Mutational analysis of a minibinder designed against Lin2597

The starting design was a 75-residue minibinder modelled against the Lin2597 protein, of which the sequence shown may be a single domain.

Target: MSKYFEYTREENEYYALIKAESKKQADFVYWRDVVKHEDEFAKTGLMIEFNSVEVTEQKALKLFMSSLQEYETEEEIKQGFYETANETILLIDADLI

Starting design: HSSEKEYYVRVYKSENGQVSVAVYANGKPIRIFIFKEKDVRVEEVEQLSPDVFRLVVRYKDGEVKLYEIHASKLR

This is the structural model for those sequences.
Amino acid sequence: MSKYFEYTREENEYYALIKAESKKQADFVYWRDVVKHEDEFAKTGLMIEFNSVEVTEQKALKLFMSSLQEYETEEEIKQGFYETANETILLIDADLI
Amino acid sequence: HSSEKEYYVRVYKSENGQVSVAVYANGKPIRIFIFKEKDVRVEEVEQLSPDVFRLVVRYKDGEVKLYEIHASKLR
Repeated sequence: MSKYFEYTREENEYYALIKAESKKQADFVYWRDVVKHEDEFAKTGLMIEFNSVEVTEQKALKLFMSSLQEYETEEEIKQGFYETANETILLIDADLI
Repeated sequence: HSSEKEYYVRVYKSENGQVSVAVYANGKPIRIFIFKEKDVRVEEVEQLSPDVFRLVVRYKDGEVKLYEIHASKLR
């Protein structure tokens, strides 16, 4: 049902971790909210596709938790991770603030 | 809807020098920004409005960058 897609800086311009139902859905969110380069795809009519890697929920949680080194409220942090809707960016490159 | 949400920002630094800025809504993290550079310093976090935060970030080379987080736009 829910899956997790990692966009590494080695393969992409910006880092992100996105919760989605499919790679296609995750790549659409990445294009819309992270890259925002609509003119290239609109001109060609090509499908939106980026270099995402599906990761397990356990790895996604570890990536999420390791970004927050204080664990005294670990349950609340885990709840934020699990309660996040599909089509949502969990982690993103700070260059995009 | 956004007037009913409580936003805040927390800054984290790991043992390996990774720095993160987390945006919380109603006590739960909704998005985490991860810096590429190690050991950056988030010197100031100012809440400009209920959902807007300004950050002053100093890099190891001495460069200072100003950032604005619009928490209500992160959905």

The binder's third strand lay alongside a target strand, with binder Ile32 and Ile34 hydrogen-bonded through their backbones to target Leu90, Ile92 and Ala94. Binder Pro29 and Ile32 met a hydrophobic patch around target Phe64 and Leu68, while binder Phe33, Tyr67 and Ile69 gathered at target Ile97. The binder's first two strands reached the target segment from Ser67 to Glu70.

All structures were computed, and the effect of each mutation was inferred from the predicted interface rather than measured. Each trial mutated the parent, meaning the best binder design up to that point.

Trial 1. I32R replaced a third-strand isoleucine that packed against target Phe64, Ser67, Leu68 and Leu91. Set against the parent, the variant was far inferior in predicted binding. Arginine kept the strand pairing and hydrogen-bonded to target Ser67 and the Phe64 backbone, but lost Leu68. These polar bonds probably could not repay the cost of placing a charge in a hydrophobic site.

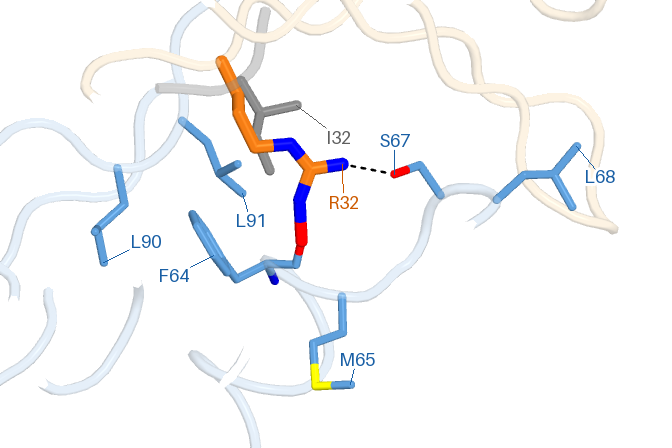
I32R near target Phe64, Ser67, Leu68 and Leu91, with the old side chain gray, the new one orange and target residues blue. Only one of the repeated predictions is pictured each time, with dashes for its possible hydrogen bonds; a bond that most other predictions lack is treated as absent in the text.

Trial 2. Y12M, I32W, K36E and E68Y were combined. Binder Tyr12 had touched target Leu68 and Glu70, Ile32 the hydrophobic patch, Lys36 target Arg9, and Glu68, marginally, target Ile97. The set was predicted to worsen binding greatly, and no reliable complex emerged. Tryptophan may have been too bulky at position 32, although its contribution was not isolated.

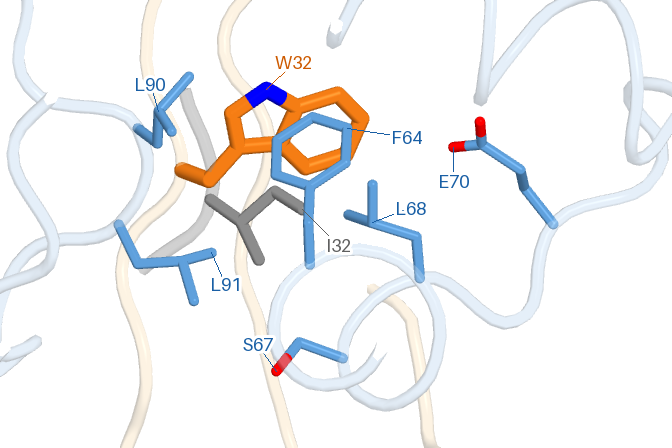
I32W with target Phe64, Ser67, Leu68, Leu90 and Leu91.

Trial 3. I30Y altered a third-strand residue that only grazed target Ile89. The predicted effect on binding was negative. Tyrosine found no consistent partner, while binder Ile32 lost target Ser67 and binder Ile34 lost target Tyr15. The ring may have disturbed the strand indirectly.

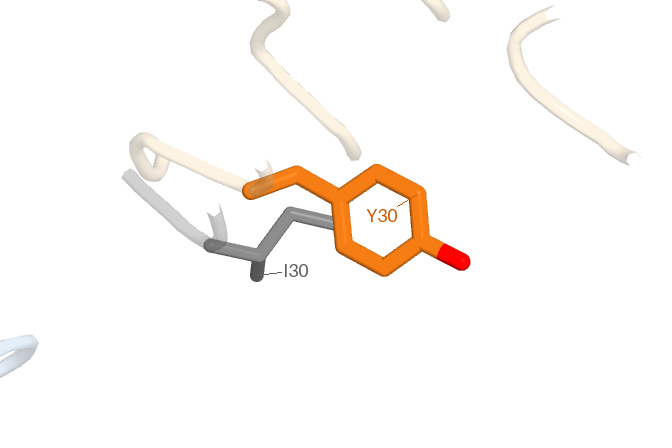
I30Y, with no target residue near enough to be drawn.

Trial 4. I32Y and K36F placed aromatic rings at the hydrophobic patch and at the loop position touching target Arg9. Compared with the parent, predicted binding was much poorer. Binder Phe36 reached target Arg9, Tyr15 and Asp93, but Tyr32 lacked the backbone bond to target Leu90, and binder Pro29 left target Phe64 and Ile77. Crowding by the tyrosine was a plausible, unproven cause.

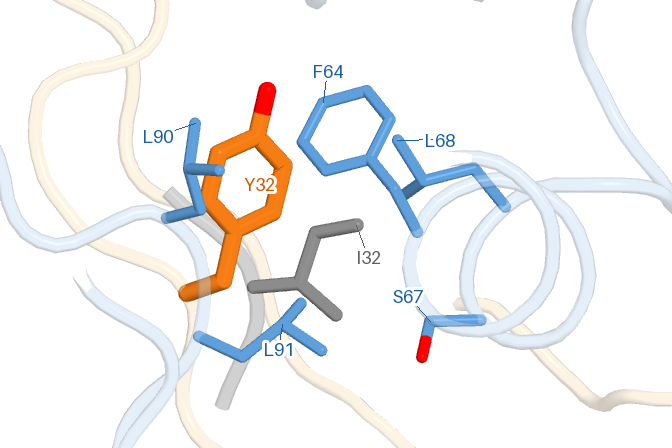
I32Y among target Phe64, Ser67, Leu68, Leu90 and Leu91.

Trial 5. I32P changed the isoleucine whose backbone paired with target Leu90 and Ile92. It weakened predicted binding severely, leaving no dependable docked structure. Proline has no amide hydrogen to donate and fits poorly within a strand, so it probably broke the pairing.

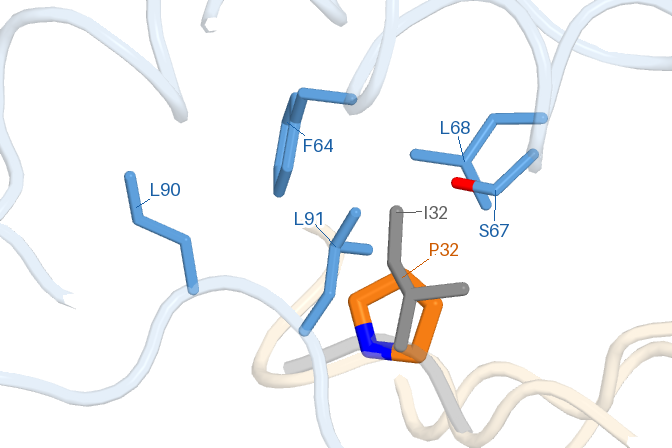
I32P beside target Phe64, Leu68, Leu90 and Leu91.

Trial 6. K28Y and Y67K replaced a third-strand lysine salt-bridged to target Glu83 and a sixth-strand tyrosine resting on target Ile97. The computed effect on binding was positive, and the variant became the parent. Binder Tyr28 packed against target Glu76 and Gln79, while Lys67 kept Ile97 and hydrogen-bonded to the target Ala94 backbone. Binder Lys36 also gained a salt bridge to target Asp95. Either mutation could have supplied the benefit.

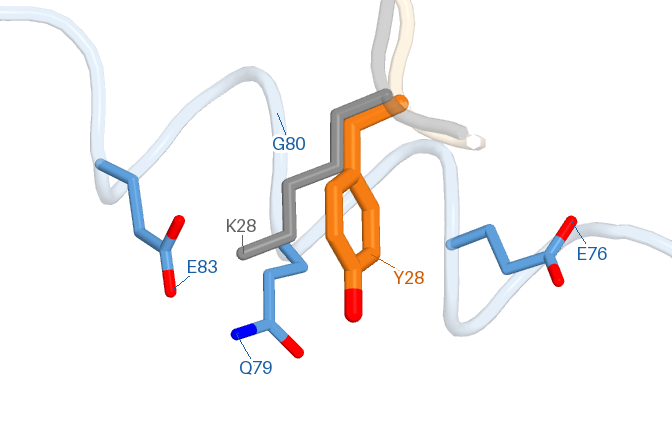
K28Y with target Glu76, Gln79, Gly80 and Glu83.

Trial 7. Y12I and P29A reduced two side chains: the tyrosine had touched target Leu68 and Glu70, and the proline target Phe64, Leu68, Ile77 and Gly80. Beside the parent, the variant was inferior in modelled binding. Binder Ile12 met target Ser67 and Leu68, whereas Ala29 retained only Leu68. The loss of proline's hydrophobic packing offered a likely explanation, though neither mutation was tested alone.

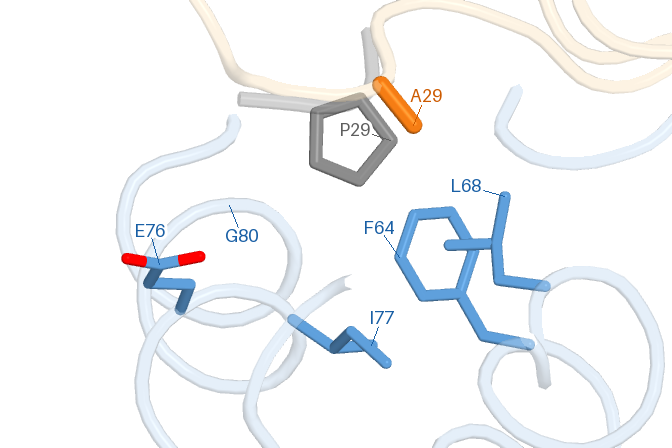
P29A near target Phe64, Leu68, Glu76, Ile77 and Gly80.

Trial 8. E4D, P29V, R31P and I32P were introduced together. Binder Glu4 had no regular partner, Pro29 and Ile32 shared the hydrophobic patch, and Arg31 touched target Ile89 and Ile92. The combination was expected to worsen binding sharply and gave no credible pose. Consecutive prolines probably disrupted the pairing strand, and I32P alone had already done comparable damage.

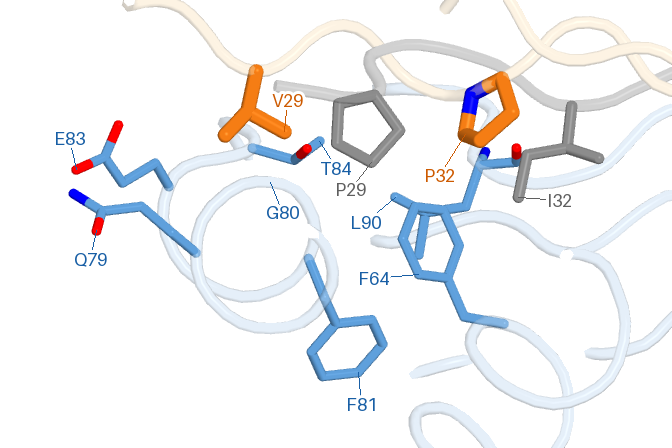
I32P and P29V superimposed on the parent's pose, with target Phe64, Gly80, Phe81, Thr84 and Leu90.

Trial 9. Y12N exchanged the first-strand ring lying against target Leu68 and Glu70 for a small amide. Its effect on predicted binding was favorable, and it was carried forward. Asparagine kept Leu68 but not Glu70, while binder Pro29 gained target Glu76 and binder Ile34 lost target Tyr15. A smaller polar residue may have suited this edge of the site, but the contacts gave no clear explanation.

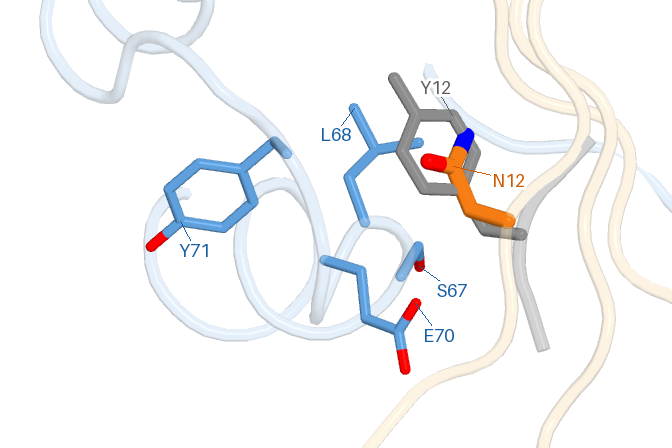
Y12N with target Ser67, Leu68, Glu70 and Tyr71.

Trial 10. I32P was applied to the new parent, whose isoleucine still paired with target Leu90 and Ile92 and packed into the patch. Predicted binding fell far below the parent's, again without a trustworthy pose. The gains elsewhere apparently could not compensate for an interrupted strand.

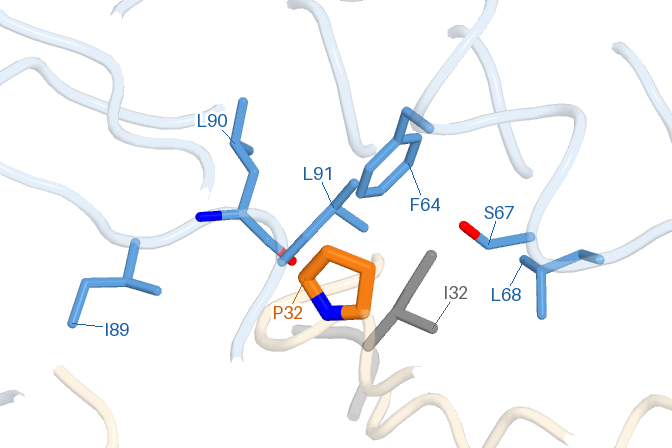
I32P overlaid on the parent's pose, near target Phe64, Leu68, Leu90 and Leu91.

Trial 11. F33W enlarged the third-strand ring that rested on target Ile92, Ala94 and Ile97. It left modelled binding essentially unchanged and was not retained. Tryptophan touched the same residues, suggesting that this surface had room for a larger ring but did not reward it.

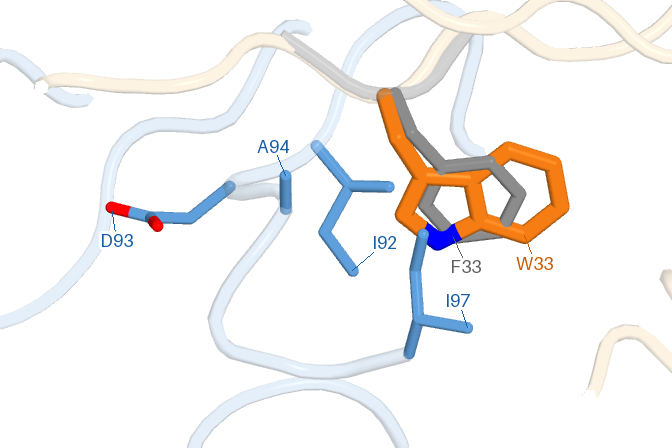
F33W against target Ile92, Asp93, Ala94 and Ile97.

Trial 12. S14A, Y28N, I34F and E68I were combined. Binder Ser14 had grazed target Ser66 and Gln69, Tyr28 touched target Gln79, and Glu68 grazed target Ile97. Binder Ile34, besides pairing with the target strand, packed on target Leu91 and bonded through its backbone to target Arg9. The predicted effect on binding was strongly negative. Binder Asn28 added target Gly80, and Phe34 added target Ser67 but lost the Arg9 bond. Excess bulk at position 34 was one possible cause.

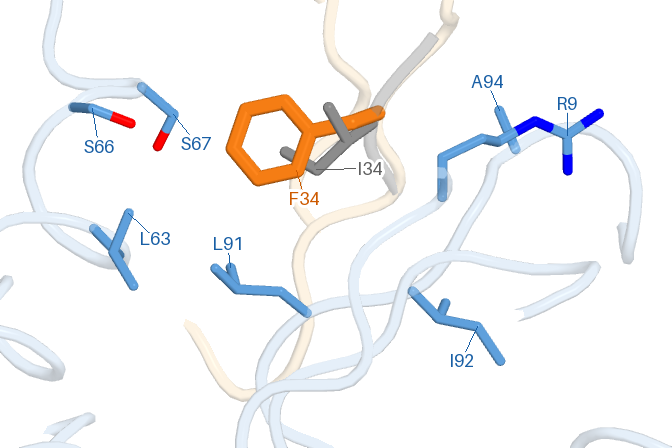
I34F among target Arg9, Ser67, Leu91, Ile92 and Ala94.

Trial 13. E15Q, Q18H, Y28K and E68A changed peripheral residues. Binder Tyr28 touched target Gln79, while the others merely brushed target Gln69, Ser66, Ser67 or Ile97. Computed binding was indistinguishable from that of the parent, which was kept. Binder Lys28 made no lasting contact and Pro29 lost some packing, but binder Val11 and Asn12 gained hydrogen bonds to target Tyr71 and Glu70, respectively. Tyrosine at position 28 therefore seemed dispensable.

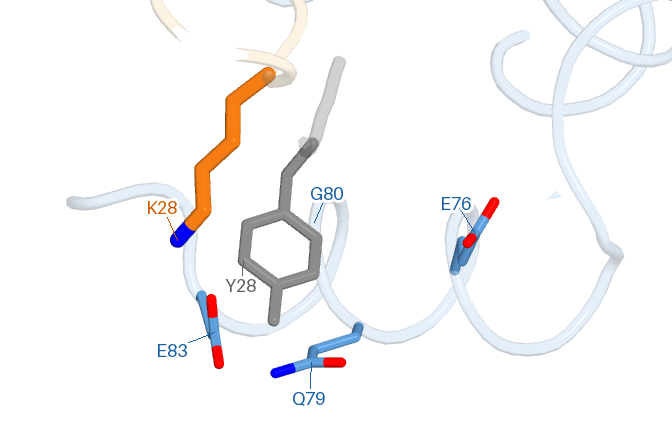
Y28K near target Glu76, Gln79, Gly80 and Glu83.

Trial 14. R10E reversed a first-strand charge in faint contact with target Glu72 and Glu76. The reversal made little difference to predicted binding and was not adopted. Glutamate only skimmed target Tyr71, so the position was probably too peripheral for its charge to matter.

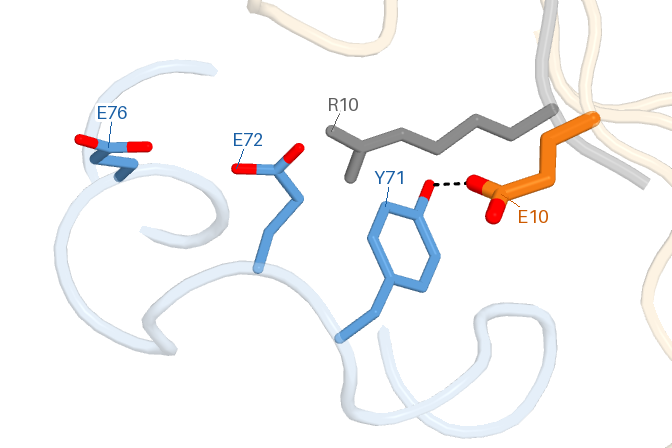
R10E with target Tyr71, Glu72 and Glu76.

Trial 15. Y8S, S20T, Y28Q and R31I were made together. Binder Tyr8 had hydrogen-bonded to target Glu76, Ser20 to the target Ser67 backbone, and Arg31 to the target Ile89 backbone. Arg31 also packed on target Ile89 and Ile92, and binder Tyr28 on target Gln79. The modelled effect on binding was positive, making this variant the parent. Binder Ser8 and Gln28 made little or no contact, Thr20 kept its bond and added packing on Ser67, and Ile31 kept both target isoleucines without the hydrogen bond. Branched side chains favor strands and may have improved the fit, but no mutation could be credited individually.

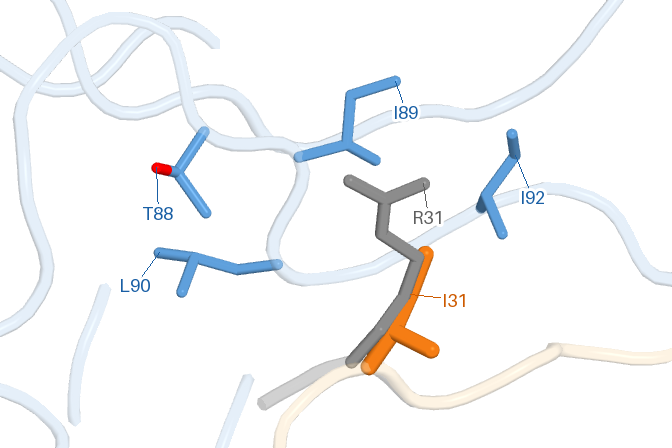
R31I beside target Thr88, Ile89, Leu90 and Ile92.

Trial 16. Y24E, I31M, F35Y and K67N followed. Binder Tyr24 had grazed target Leu68, Ile31 touched target Ile89 and Ile92, Phe35 rested on target Ala94, and Lys67 bonded to that alanine's backbone. Against the parent, predicted binding was far inferior. Binder Met31 and Tyr35 kept their predecessors' partners, and Glu24 bonded to target Tyr71. However, binder Asn67 lost the Ala94 bond, and the links from binder Lys36 to target Asp95 and from binder Ile34 to target Arg9 disappeared. These polar losses may have contributed.

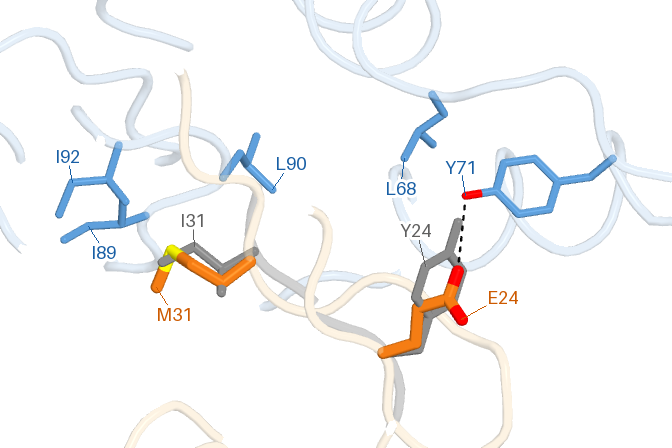
I31M and Y24E with target Leu68, Tyr71, Ile89 and Ile92.

Trial 17. R10M and P29Y replaced an arginine lacking a stable partner and the proline packed against target Phe64, Leu68 and Ile77. The pair was predicted to impair binding greatly. Binder Met10 touched target Tyr71, while Tyr29 exchanged Ile77 for target Gly80. Since position 10 had tolerated glutamate, the loss of proline's compact fit was the likelier cause.

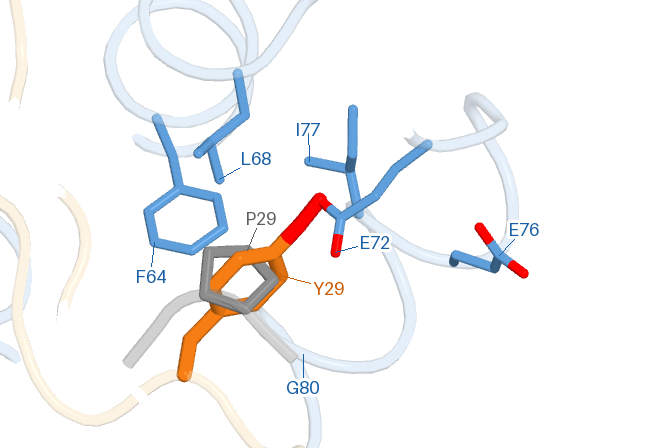
P29Y near target Phe64, Leu68, Ile77 and Gly80.

Trial 18. F33M substituted a flexible chain for the ring on target Ile92, Ala94 and Ile97. The computed effect on binding was large and negative. Methionine reached the same residues, so the contacts alone did not explain it. Given that tryptophan had been tolerated, the site probably favored a broad, rigid aromatic face.

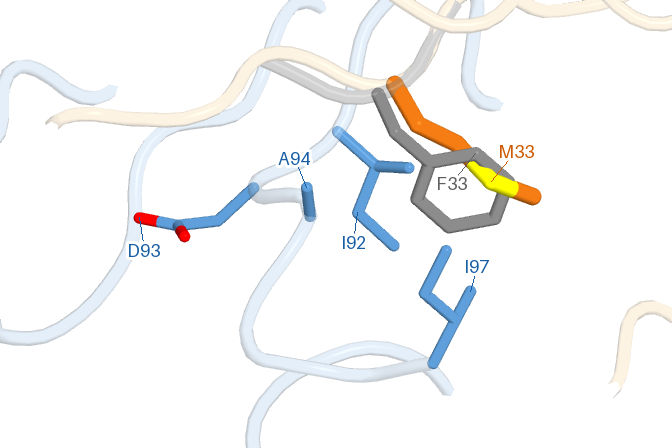
F33M with target Ile92, Asp93, Ala94 and Ile97.

Trial 19. E63N neutralized a sixth-strand residue with no persistent target contact. Predicted binding was comparable to the parent's, and the mutation was not kept. Asparagine likewise found no partner, consistent with a position outside the interface.

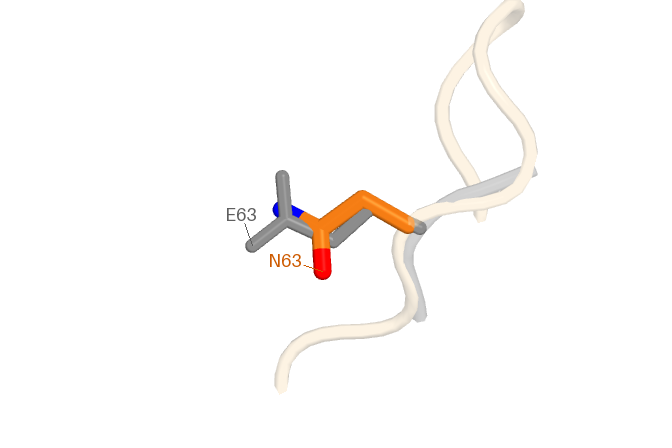
E63N, with no target residue within drawing range.

The best design was that of trial 15, carrying Y8S, Y12N, S20T, K28Q, R31I and Y67K. Its interface was modelled with confidence, and its predicted binding far exceeded that of the start.

Final design: HSSEKEYSVRVNKSENGQVTVAVYANGQPIIIFIFKEKDVRVEEVEQLSPDVFRLVVRYKDGEVKLKEIHASKLR

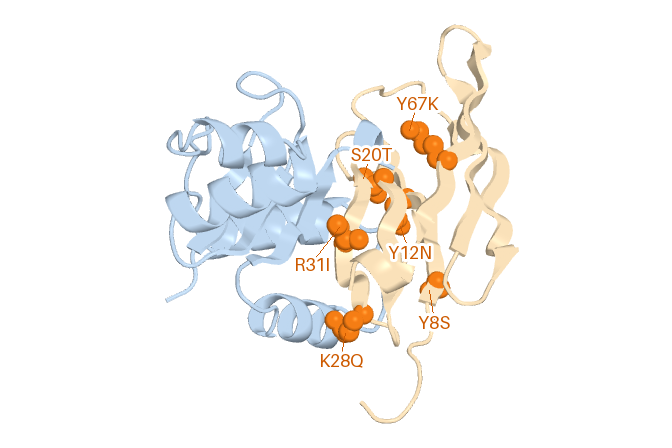
The final complex, with the target pale blue, the binder pale orange and side chains differing from the start as orange spheres.

Overall, the predictions favored an unbroken binder strand paired with target Leu90, Ile92 and Ala94. Its best-supported side chains were isoleucine at position 32, against target Phe64, Leu68 and Leu91, and an aromatic ring at 33, over target Ile92, Ala94 and Ile97. Asparagine was preferred to tyrosine at binder position 12, where it hydrogen-bonded to the target Gln69 backbone in the final model. Evidence from combined mutations also favored binder Pro29 and Ile34 for compact hydrophobic packing, Ile31 against the target's isoleucines, Thr20 at target Ser67, and Lys67 and Lys36 near target Ala94 and Asp95. Binder positions 10, 28 and 63 appeared permissive. The predictions argued against proline or arginine at 32, methionine at 33 and tyrosine at 30 and, less conclusively, against large rings at 29, 32 and 34.